# Nanobody variants against human ENPP4

A lysine projects from a helix of the human enzyme ENPP4 (UniProt Q9Y6X5), and in the starting model a nanobody surrounded it with acidic side chains and a tryptophan. Every statement about binding here came from a computed assessment of a predicted structure, and nothing was measured.

Target sequence: LPPKLLLVSFDGFRADYLKNYEFPHLQNFIKEGVLVEHVKNVFITKTFPNHYSIVTGLYEESHGIVANSMYDAVTKKHFSDSNDKDPFWWNEAVPIWVTNQLQENRSSAAAMWPGTDVPIHDTISSYFMNYNSSVSFEERLNNITMWLNNSNPPVTFATLYWEEPDASGHKYGPEDKENMSRVLKKIDDLIGDLVQRLKMLGLWENLNVIITSDHGMTQCSQDRLINLDSCIDHSYYTLIDLSPVAAILPKINRTEVYNKLKNCSPHMNVYLKEDIPNRFYYQHNDRIQPIILVADEGWTIVLNESSQKLGDHGYDNSLPSMHPFLAAHGPAFHKGYKHSTINIVDIYPMMCHILGLKPHPNNGTFGHTKCLLVDQWCI

Starting nanobody: EVQLVESGGGLVQPGGSLRLSCAASGFTFDAYDMSWVRQAPGKGLEWVAEINQSGSNNYYVDSVKGRFTISRDNAKKSLYLQMNSLRAEDTAVYYCAREDISHNKGWLVDHRGQGTLVTVSS

This is the structural model for those sequences.
Amino acid sequence: LPPKLLLVSFDGFRADYLKNYEFPHLQNFIKEGVLVEHVKNVFITKTFPNHYSIVTGLYEESHGIVANSMYDAVTKKHFSDSNDKDPFWWNEAVPIWVTNQLQENRSSAAAMWPGTDVPIHDTISSYFMNYNSSVSFEERLNNITMWLNNSNPPVTFATLYWEEPDASGHKYGPEDKENMSRVLKKIDDLIGDLVQRLKMLGLWENLNVIITSDHGMTQCSQDRLINLDSCIDHSYYTLIDLSPVAAILPKINRTEVYNKLKNCSPHMNVYLKEDIPNRFYYQHNDRIQPIILVADEGWTIVLNESSQKLGDHGYDNSLPSMHPFLAAHGPAFHKGYKHSTINIVDIYPMMCHILGLKPHPNNGTFGHTKCLLVDQWCI
Amino acid sequence: EVQLVESGGGLVQPGGSLRLSCAASGFTFDAYDMSWVRQAPGKGLEWVAEINQSGSNNYYVDSVKGRFTISRDNAKKSLYLQMNSLRAEDTAVYYCAREDISHNKGWLVDHRGQGTLVTVSS
Repeated sequence: LPPKLLLVSFDGFRADYLKNYEFPHLQNFIKEGVLVEHVKNVFITKTFPNHYSIVTGLYEESHGIVANSMYDAVTKKHFSDSNDKDPFWWNEAVPIWVTNQLQENRSSAAAMWPGTDVPIHDTISSYFMNYNSSVSFEERLNNITMWLNNSNPPVTFATLYWEEPDASGHKYGPEDKENMSRVLKKIDDLIGDLVQRLKMLGLWENLNVIITSDHGMTQCSQDRLINLDSCIDHSYYTLIDLSPVAAILPKINRTEVYNKLKNCSPHMNVYLKEDIPNRFYYQHNDRIQPIILVADEGWTIVLNESSQKLGDHGYDNSLPSMHPFLAAHGPAFHKGYKHSTINIVDIYPMMCHILGLKPHPNNGTFGHTKCLLVDQWCI
Repeated sequence: EVQLVESGGGLVQPGGSLRLSCAASGFTFDAYDMSWVRQAPGKGLEWVAEINQSGSNNYYVDSVKGRFTISRDNAKKSLYLQMNSLRAEDTAVYYCAREDISHNKGWLVDHRGQGTLVTVSS
């Protein structure tokens, strides 16, 4: 039988939630599988870029999804809620579900994973759901399990995406123990439902399951605002993205715009594109704007007034608060093994190995994850 | 089309009470968490209270805890804010808001109505 893999993302699941809250179902999953305690994600630490990095193994500059809001100066296209389905944005890389379903006698299925409702290189996931946040986790799970169980050619790679705890993290902030405990308990119940459903359908013993996330969350405050309007007039630039990494397209001389911004706040770094730190791997794409502003952790860039969010992400990817975790269970994985850290781009070559796929050129290092796998010798 | 219509504001003396209402239409009301936000003169929006889809969990900003009560009636597609022991600093335009979740924006508070003015003054 071909190997099968289900990749699950709970958006905004900060790594240290595992230590600070109770997860009986997730802990049972980990106990019989593997845990990576920290996953170092890609900068910027936003949802679309990091989900695409997981499935391509590429830094954002290489896969072209460089933010949740983007502008391409050559084509004059804007990436937004109403235009995120244009294949133009996604075609700079080949995600694993495309590679998988192009293999003989294989299909891919997707329940809401970013990009899976877009035809990429003229190929859309064999089974998919159009994005709709109102669709319950139960319905997403019902579709995924139906496709895993009943498809011809068989679904060998499936993705499942859920918006929590990201939405609640934004709303309450990660430091609100009462509200976050309630939200995270519900997440754990969903993980329990997932595992039980897979067992009841006879899928559990032969399906590899990865539960991961794209980023963490840090606490914000109305006392930590950077008012961009107090530093520069709107007429001098086009704002492509705002916080915590602002993307600034100058309307006048770039150096003049930079000079107006550079002393705006001690809690914000202002970078000309060529001066963006090399460790971010965030420079070599036309969709990265000529000036970016990077707020310090917990600071919010605003235009004219308060922010309603009490938590946010997108900050420097060296910050532990930005890191998710990874847990996995199935025939490819050891049982009861814990690993400290991998890079988020390492997940792609590992998944390709599990599925017997030849990975496209990527930034991941298979050696970083081989200790998780039963068929690899770990030194 | 999503519509949120606020009512029940007015002029009230300190220590008084008002009950705000919000009539919702154009969406599946019981599928969304709902909020009240307010904007005092010359200030930004302030989140005030929220209620989950079923009405079983509520949250309040500290300045109104114990004085304000949010409630909803899903059969009537209505959201309420009972405001007791009103203070001058509660003077604001109050907006009903739907809480939207999306993979690209995370969490947003979507206030679409004109709001209802509450003035607390002697």

Numbering is sequential along each chain and follows no antibody scheme. The lysine, target K171, formed salt bridges with binder D33, E50 and E99. The binder's CDR3 loop also reached an aromatic patch formed by target F48, Y131 and Y161.

## 1. E99W and H103W

In CDR3, E99 paired with target K171, while H103 lay against the aromatic patch and made a backbone hydrogen bond to target Y131. With tryptophan at both positions, predicted affinity fell sharply, and the starting design was kept. The binder could no longer be placed reliably. The lost charge pair or crowding by either indole could have been responsible.

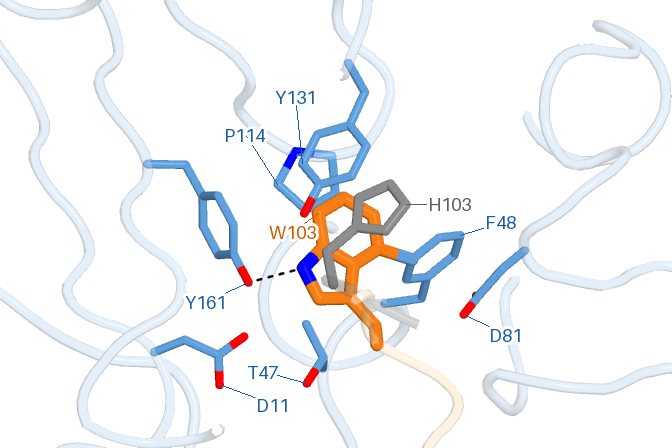
H103W is shown with the old side chain in gray, the new one in orange and target residues, including F48, Y131 and Y161, in blue. The close-ups each come from a single predicted structure, whose polar contacts are dashed; the text counts only contacts that most of the models share.

## 2. G106H

G106 in CDR3 only grazed target D166, A167 and H170. Histidine left predicted affinity about the same and was not carried forward. It hydrogen-bonded to target D11 and Y161 and touched E163, D166 and A167, but the binder sat in a different pose. The new contacts may simply have offset the cost of repositioning.

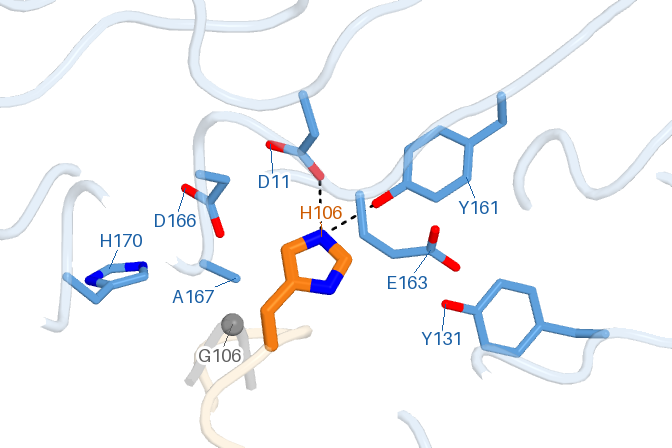
G106H is shown among target D11, Y161, E163, D166 and A167.

## 3. H103Q and K105R

Binder H103 rested on the aromatic patch, and nearby K105 formed a salt bridge with target D81. The calculation had no clear preference between this double mutant and the start, which remained the best design so far.

Q103 covered the same patch, reached target P114, and exchanged the hydrogen bond to Y131 for one to the backbone of M112. Binder R105 kept the lysine's contacts, as suited its shared charge. Elsewhere, binder K65 gained a salt bridge to target E178 while binder D33 lost its own to K171, so gains and losses may have balanced.

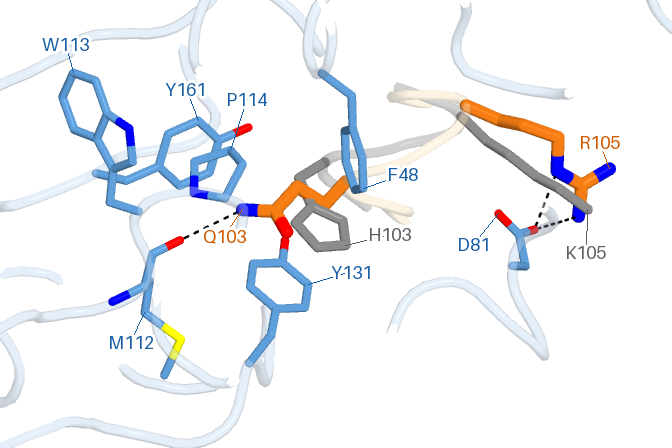
H103Q and K105R appear with target F48, D81, M112, P114 and Y131.

## 4. E50D and H103Y

E50 in CDR2 formed a salt bridge with target K171 and a hydrogen bond with Y172, while binder H103 occupied the aromatic patch. The design with aspartate and tyrosine was predicted to bind better and became the best so far.

The shorter D50 preserved both polar interactions, and Y103 added target P114 to the histidine's contacts. Framework W47 also settled against target Y172, although binder D33 lost its salt bridge. A phenol ring may have filled the patch better than an imidazole, but neither mutation was tested alone.

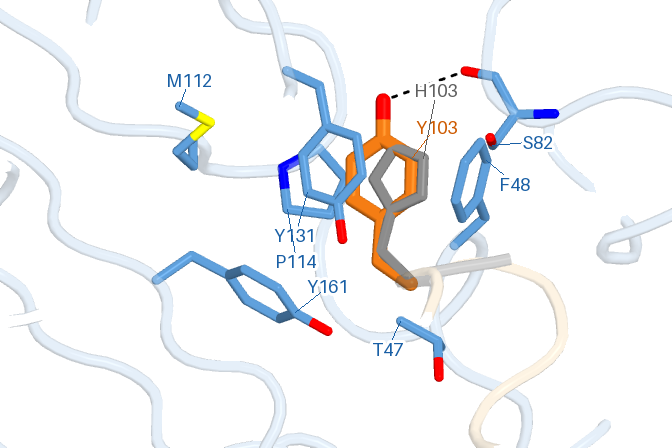
H103Y is shown beside target F48, P114, Y131 and Y161.

## 5. G106S

Binder G106 still made only glancing contact with target D166 and H170. Serine was strongly disfavored by the calculation and was dropped. No dependable binding geometry emerged. Since histidine here had also failed to preserve the pose, this loop arrangement may have depended on glycine's small size or backbone freedom.

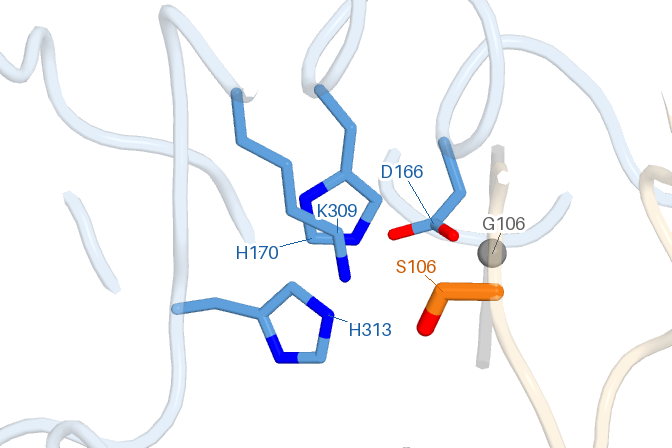
G106S appears with target D166, H170, K309 and H313.

## 6. N57Q and W107T

N57 in CDR2 had no consistent partner, whereas W107 in CDR3 lay across target A167, H170, K171 and Q308. Together these mutations were predicted to destabilize the complex severely, and neither was kept. The binder's position became uncertain. Threonine probably could not cover the helix as a broad ring did, although a contribution from N57Q could not be excluded.

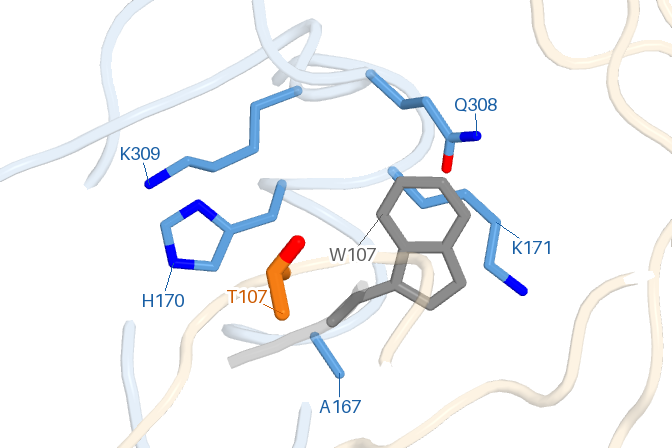
W107T is shown with target A167, H170, K171, Q308 and K309.

## 7. D50I and N57M

Both mutations put hydrophobic side chains into CDR2, where D50 bonded to target K171 and Y172 and N57 had no lasting contact. Predicted affinity decreased greatly, leaving design 4 in place. The model offered no trustworthy pose. Isoleucine could supply neither the salt bridge nor the hydrogen bond, a plausible cause, though methionine's effect was not separated from it.

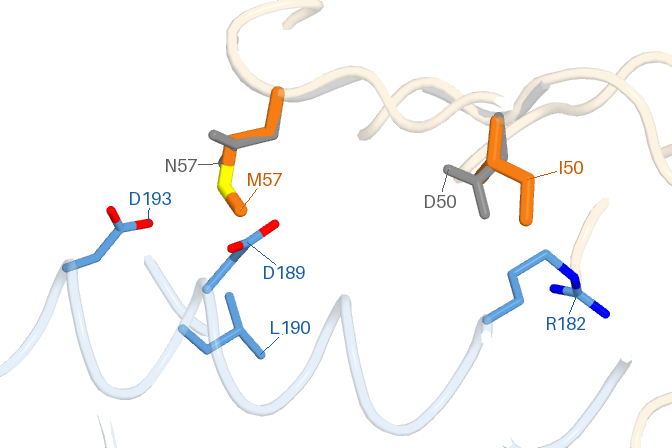
D50I and N57M appear with target R182, D189, L190 and D193, with the old binder overlaid on the new pose.

## 8. A31D and N57E

Neither A31 in CDR1 nor N57 in CDR2 touched the target consistently. Making both acidic produced a large increase in predicted affinity, and both mutations were carried forward.

E57 formed a salt bridge with target K186, and binder W107 regained an earlier contact with target K309. D31 had no regular partner in this model. An acid facing the target helix that bears R182 and K186 made electrostatic sense, but the gain could only be assigned to the pair.

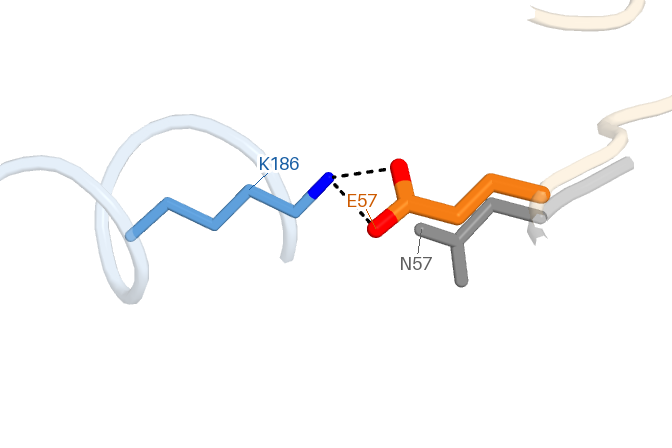
N57E is shown with target K186.

## 9. N58E

The next CDR2 residue, N58, also lacked a stable contact. Glutamate was slightly favored by the calculation, giving a new best design so far. E58 made a backbone hydrogen bond to target R182, and framework L45 made one to target Q222. No new salt bridge appeared, so any benefit from the charge may have come from longer-range attraction to the helix's basic residues.

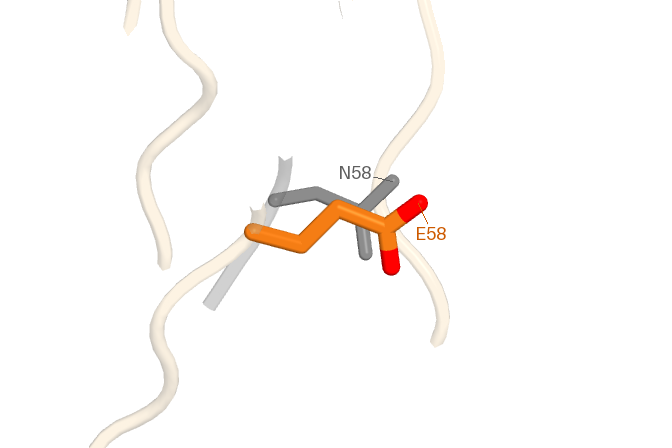
N58E is shown with no target residue near enough to be drawn.

## 10. Y103W and W107Q

Binder Y103 sat in the aromatic patch and by now also hydrogen-bonded to target K85. Binder W107 covered target A167, H170, K171, Q308 and K309. The double mutant was predicted to bind far worse and was set aside.

It had no reliable pose to inspect. The result echoed designs 1 and 6, suggesting excess bulk at position 103, the missing ring at 107, or both.

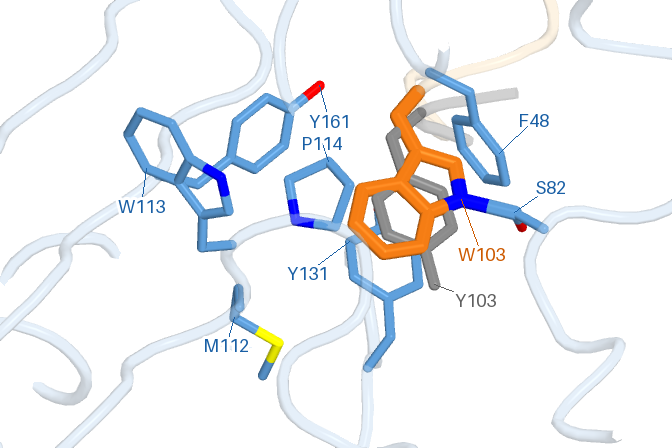
Y103W appears among target F48, M112, P114, Y131 and Y161.

## 11. W107F and V109Y

In CDR3, W107 spanned the target's K171 helix and Q308 loop, and V109 touched target Q308. These mutations were predicted to stabilize the complex slightly, and both were retained.

F107 kept to target H170 and K171, while Y109 leaned on Q308. Backbone hydrogen bonds from binder L45 to target Q222 and from binder I101 to target S133 disappeared. A smaller ring apparently sufficed at 107 in this pairing, but the contacts did not explain the small gain.

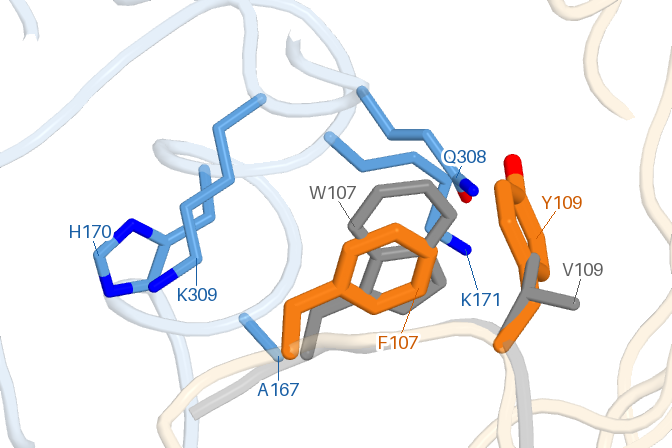
W107F and V109Y are shown with target A167, H170, K171, Q308 and K309.

## 12. Y103Q and N104R

Binder Y103 engaged the aromatic patch and target K85. Its neighbor N104 touched target F48 and hydrogen-bonded to N68 and D81. Predicted affinity decreased when both were replaced, so design 11 stayed the best so far.

Q103 remained on the patch and bonded to the backbone of target M112, but lost K85. R104 formed a salt bridge with target D81 and spread onto F79 and S80. In CDR2, however, D50 and Y59 lost their packing against target Y172, and E58 lost its bond to R182. Accommodating the long arginine may have loosened that side, or the tyrosine ring may have been missed.

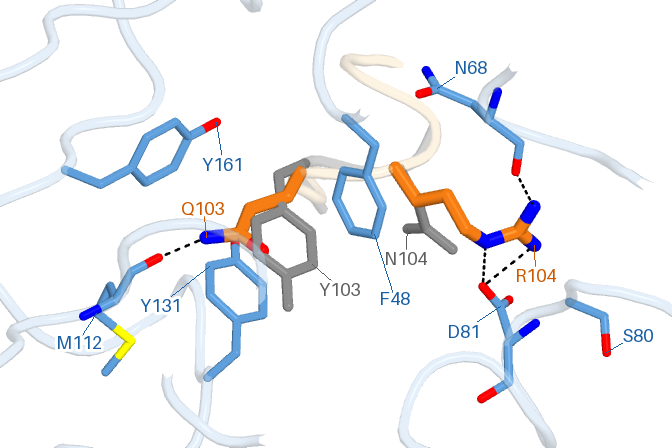
Y103Q and N104R appear with target F48, N68, S80, D81, M112 and Y131.

## 13. D31N

In the best design so far, D31 of CDR1 rested against target S134. Its neutral counterpart, asparagine, was predicted to bind worse and was not adopted. N31 had no persistent contact, and the same CDR2 contacts were lost as in design 12, although binder Y59 gained a hydrogen bond to target R182. The similar size of the two side chains pointed to charge, but no salt bridge accounted for the preference.

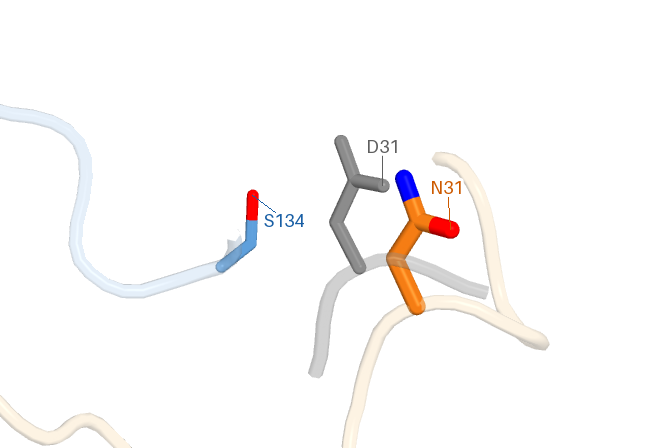
D31N is shown with target S134.

## 14. S102Y and Y109M

In CDR3, S102 brushed target Y131 and S133, while Y109 lay against target Q308. The calculation strongly disfavored this pair of mutations, and neither was kept.

Y102 hydrogen-bonded to target S82 and N83, and M109 still touched Q308. However, the binder shifted, and CDR2 again lost packing on target Y172 and the bond to R182. The larger residue at 102 may have displaced the binder, though Y109M could also have contributed.

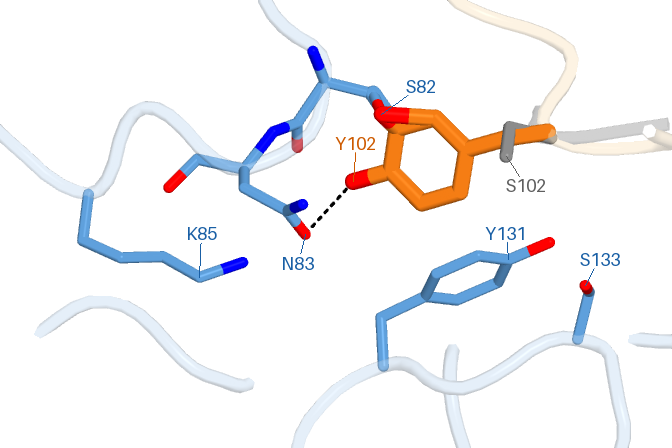
S102Y appears with target S82, N83, K85, Y131 and S133.

## What this target wants from a binder

Design 11 was the best overall and was predicted to bind far better than the start. It carried A31D, E50D, N57E, N58E, H103Y, W107F and V109Y.

Final nanobody: EVQLVESGGGLVQPGGSLRLSCAASGFTFDDYDMSWVRQAPGKGLEWVADINQSGSEEYYVDSVKGRFTISRDNAKKSLYLQMNSLRAEDTAVYYCAREDISYNKGFLYDHRGQGTLVTVSS

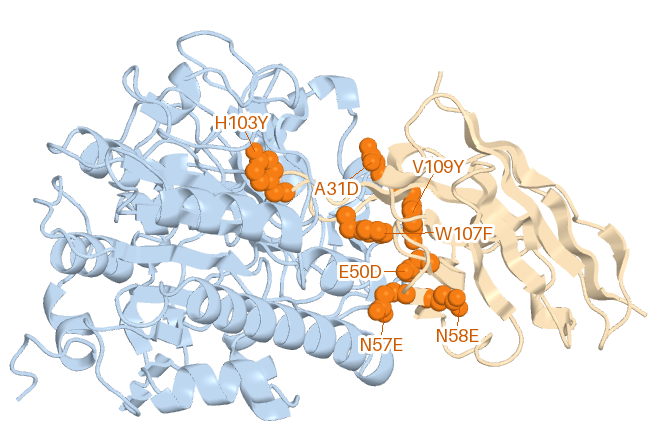
The final complex is shown with the target in pale blue, the binder in pale orange and the mutated side chains as orange spheres.

The predictions favored acids at binder positions 50 and 99 to pair with target K171, and an aromatic ring at 107 over target H170 and K171. At the aromatic patch, the favored designs placed tyrosine at binder 103, with N104 and K105 holding target D81. Binder W47 and Y59 covered target Y172, and Y109 covered target Q308. Acids at binder 31, 57 and 58 were also favored, although the salt bridge from E57 to target K186 was not among the final contacts.

The calculation disfavored serine at binder 106 and asparagine at 31, each tested alone. It also disfavored double mutants that removed the acid at 50 or 99, removed the ring at 107, or introduced Y102, W103 or R104. New CDR3 contacts did not raise predicted affinity when they came with a changed pose or a looser CDR2.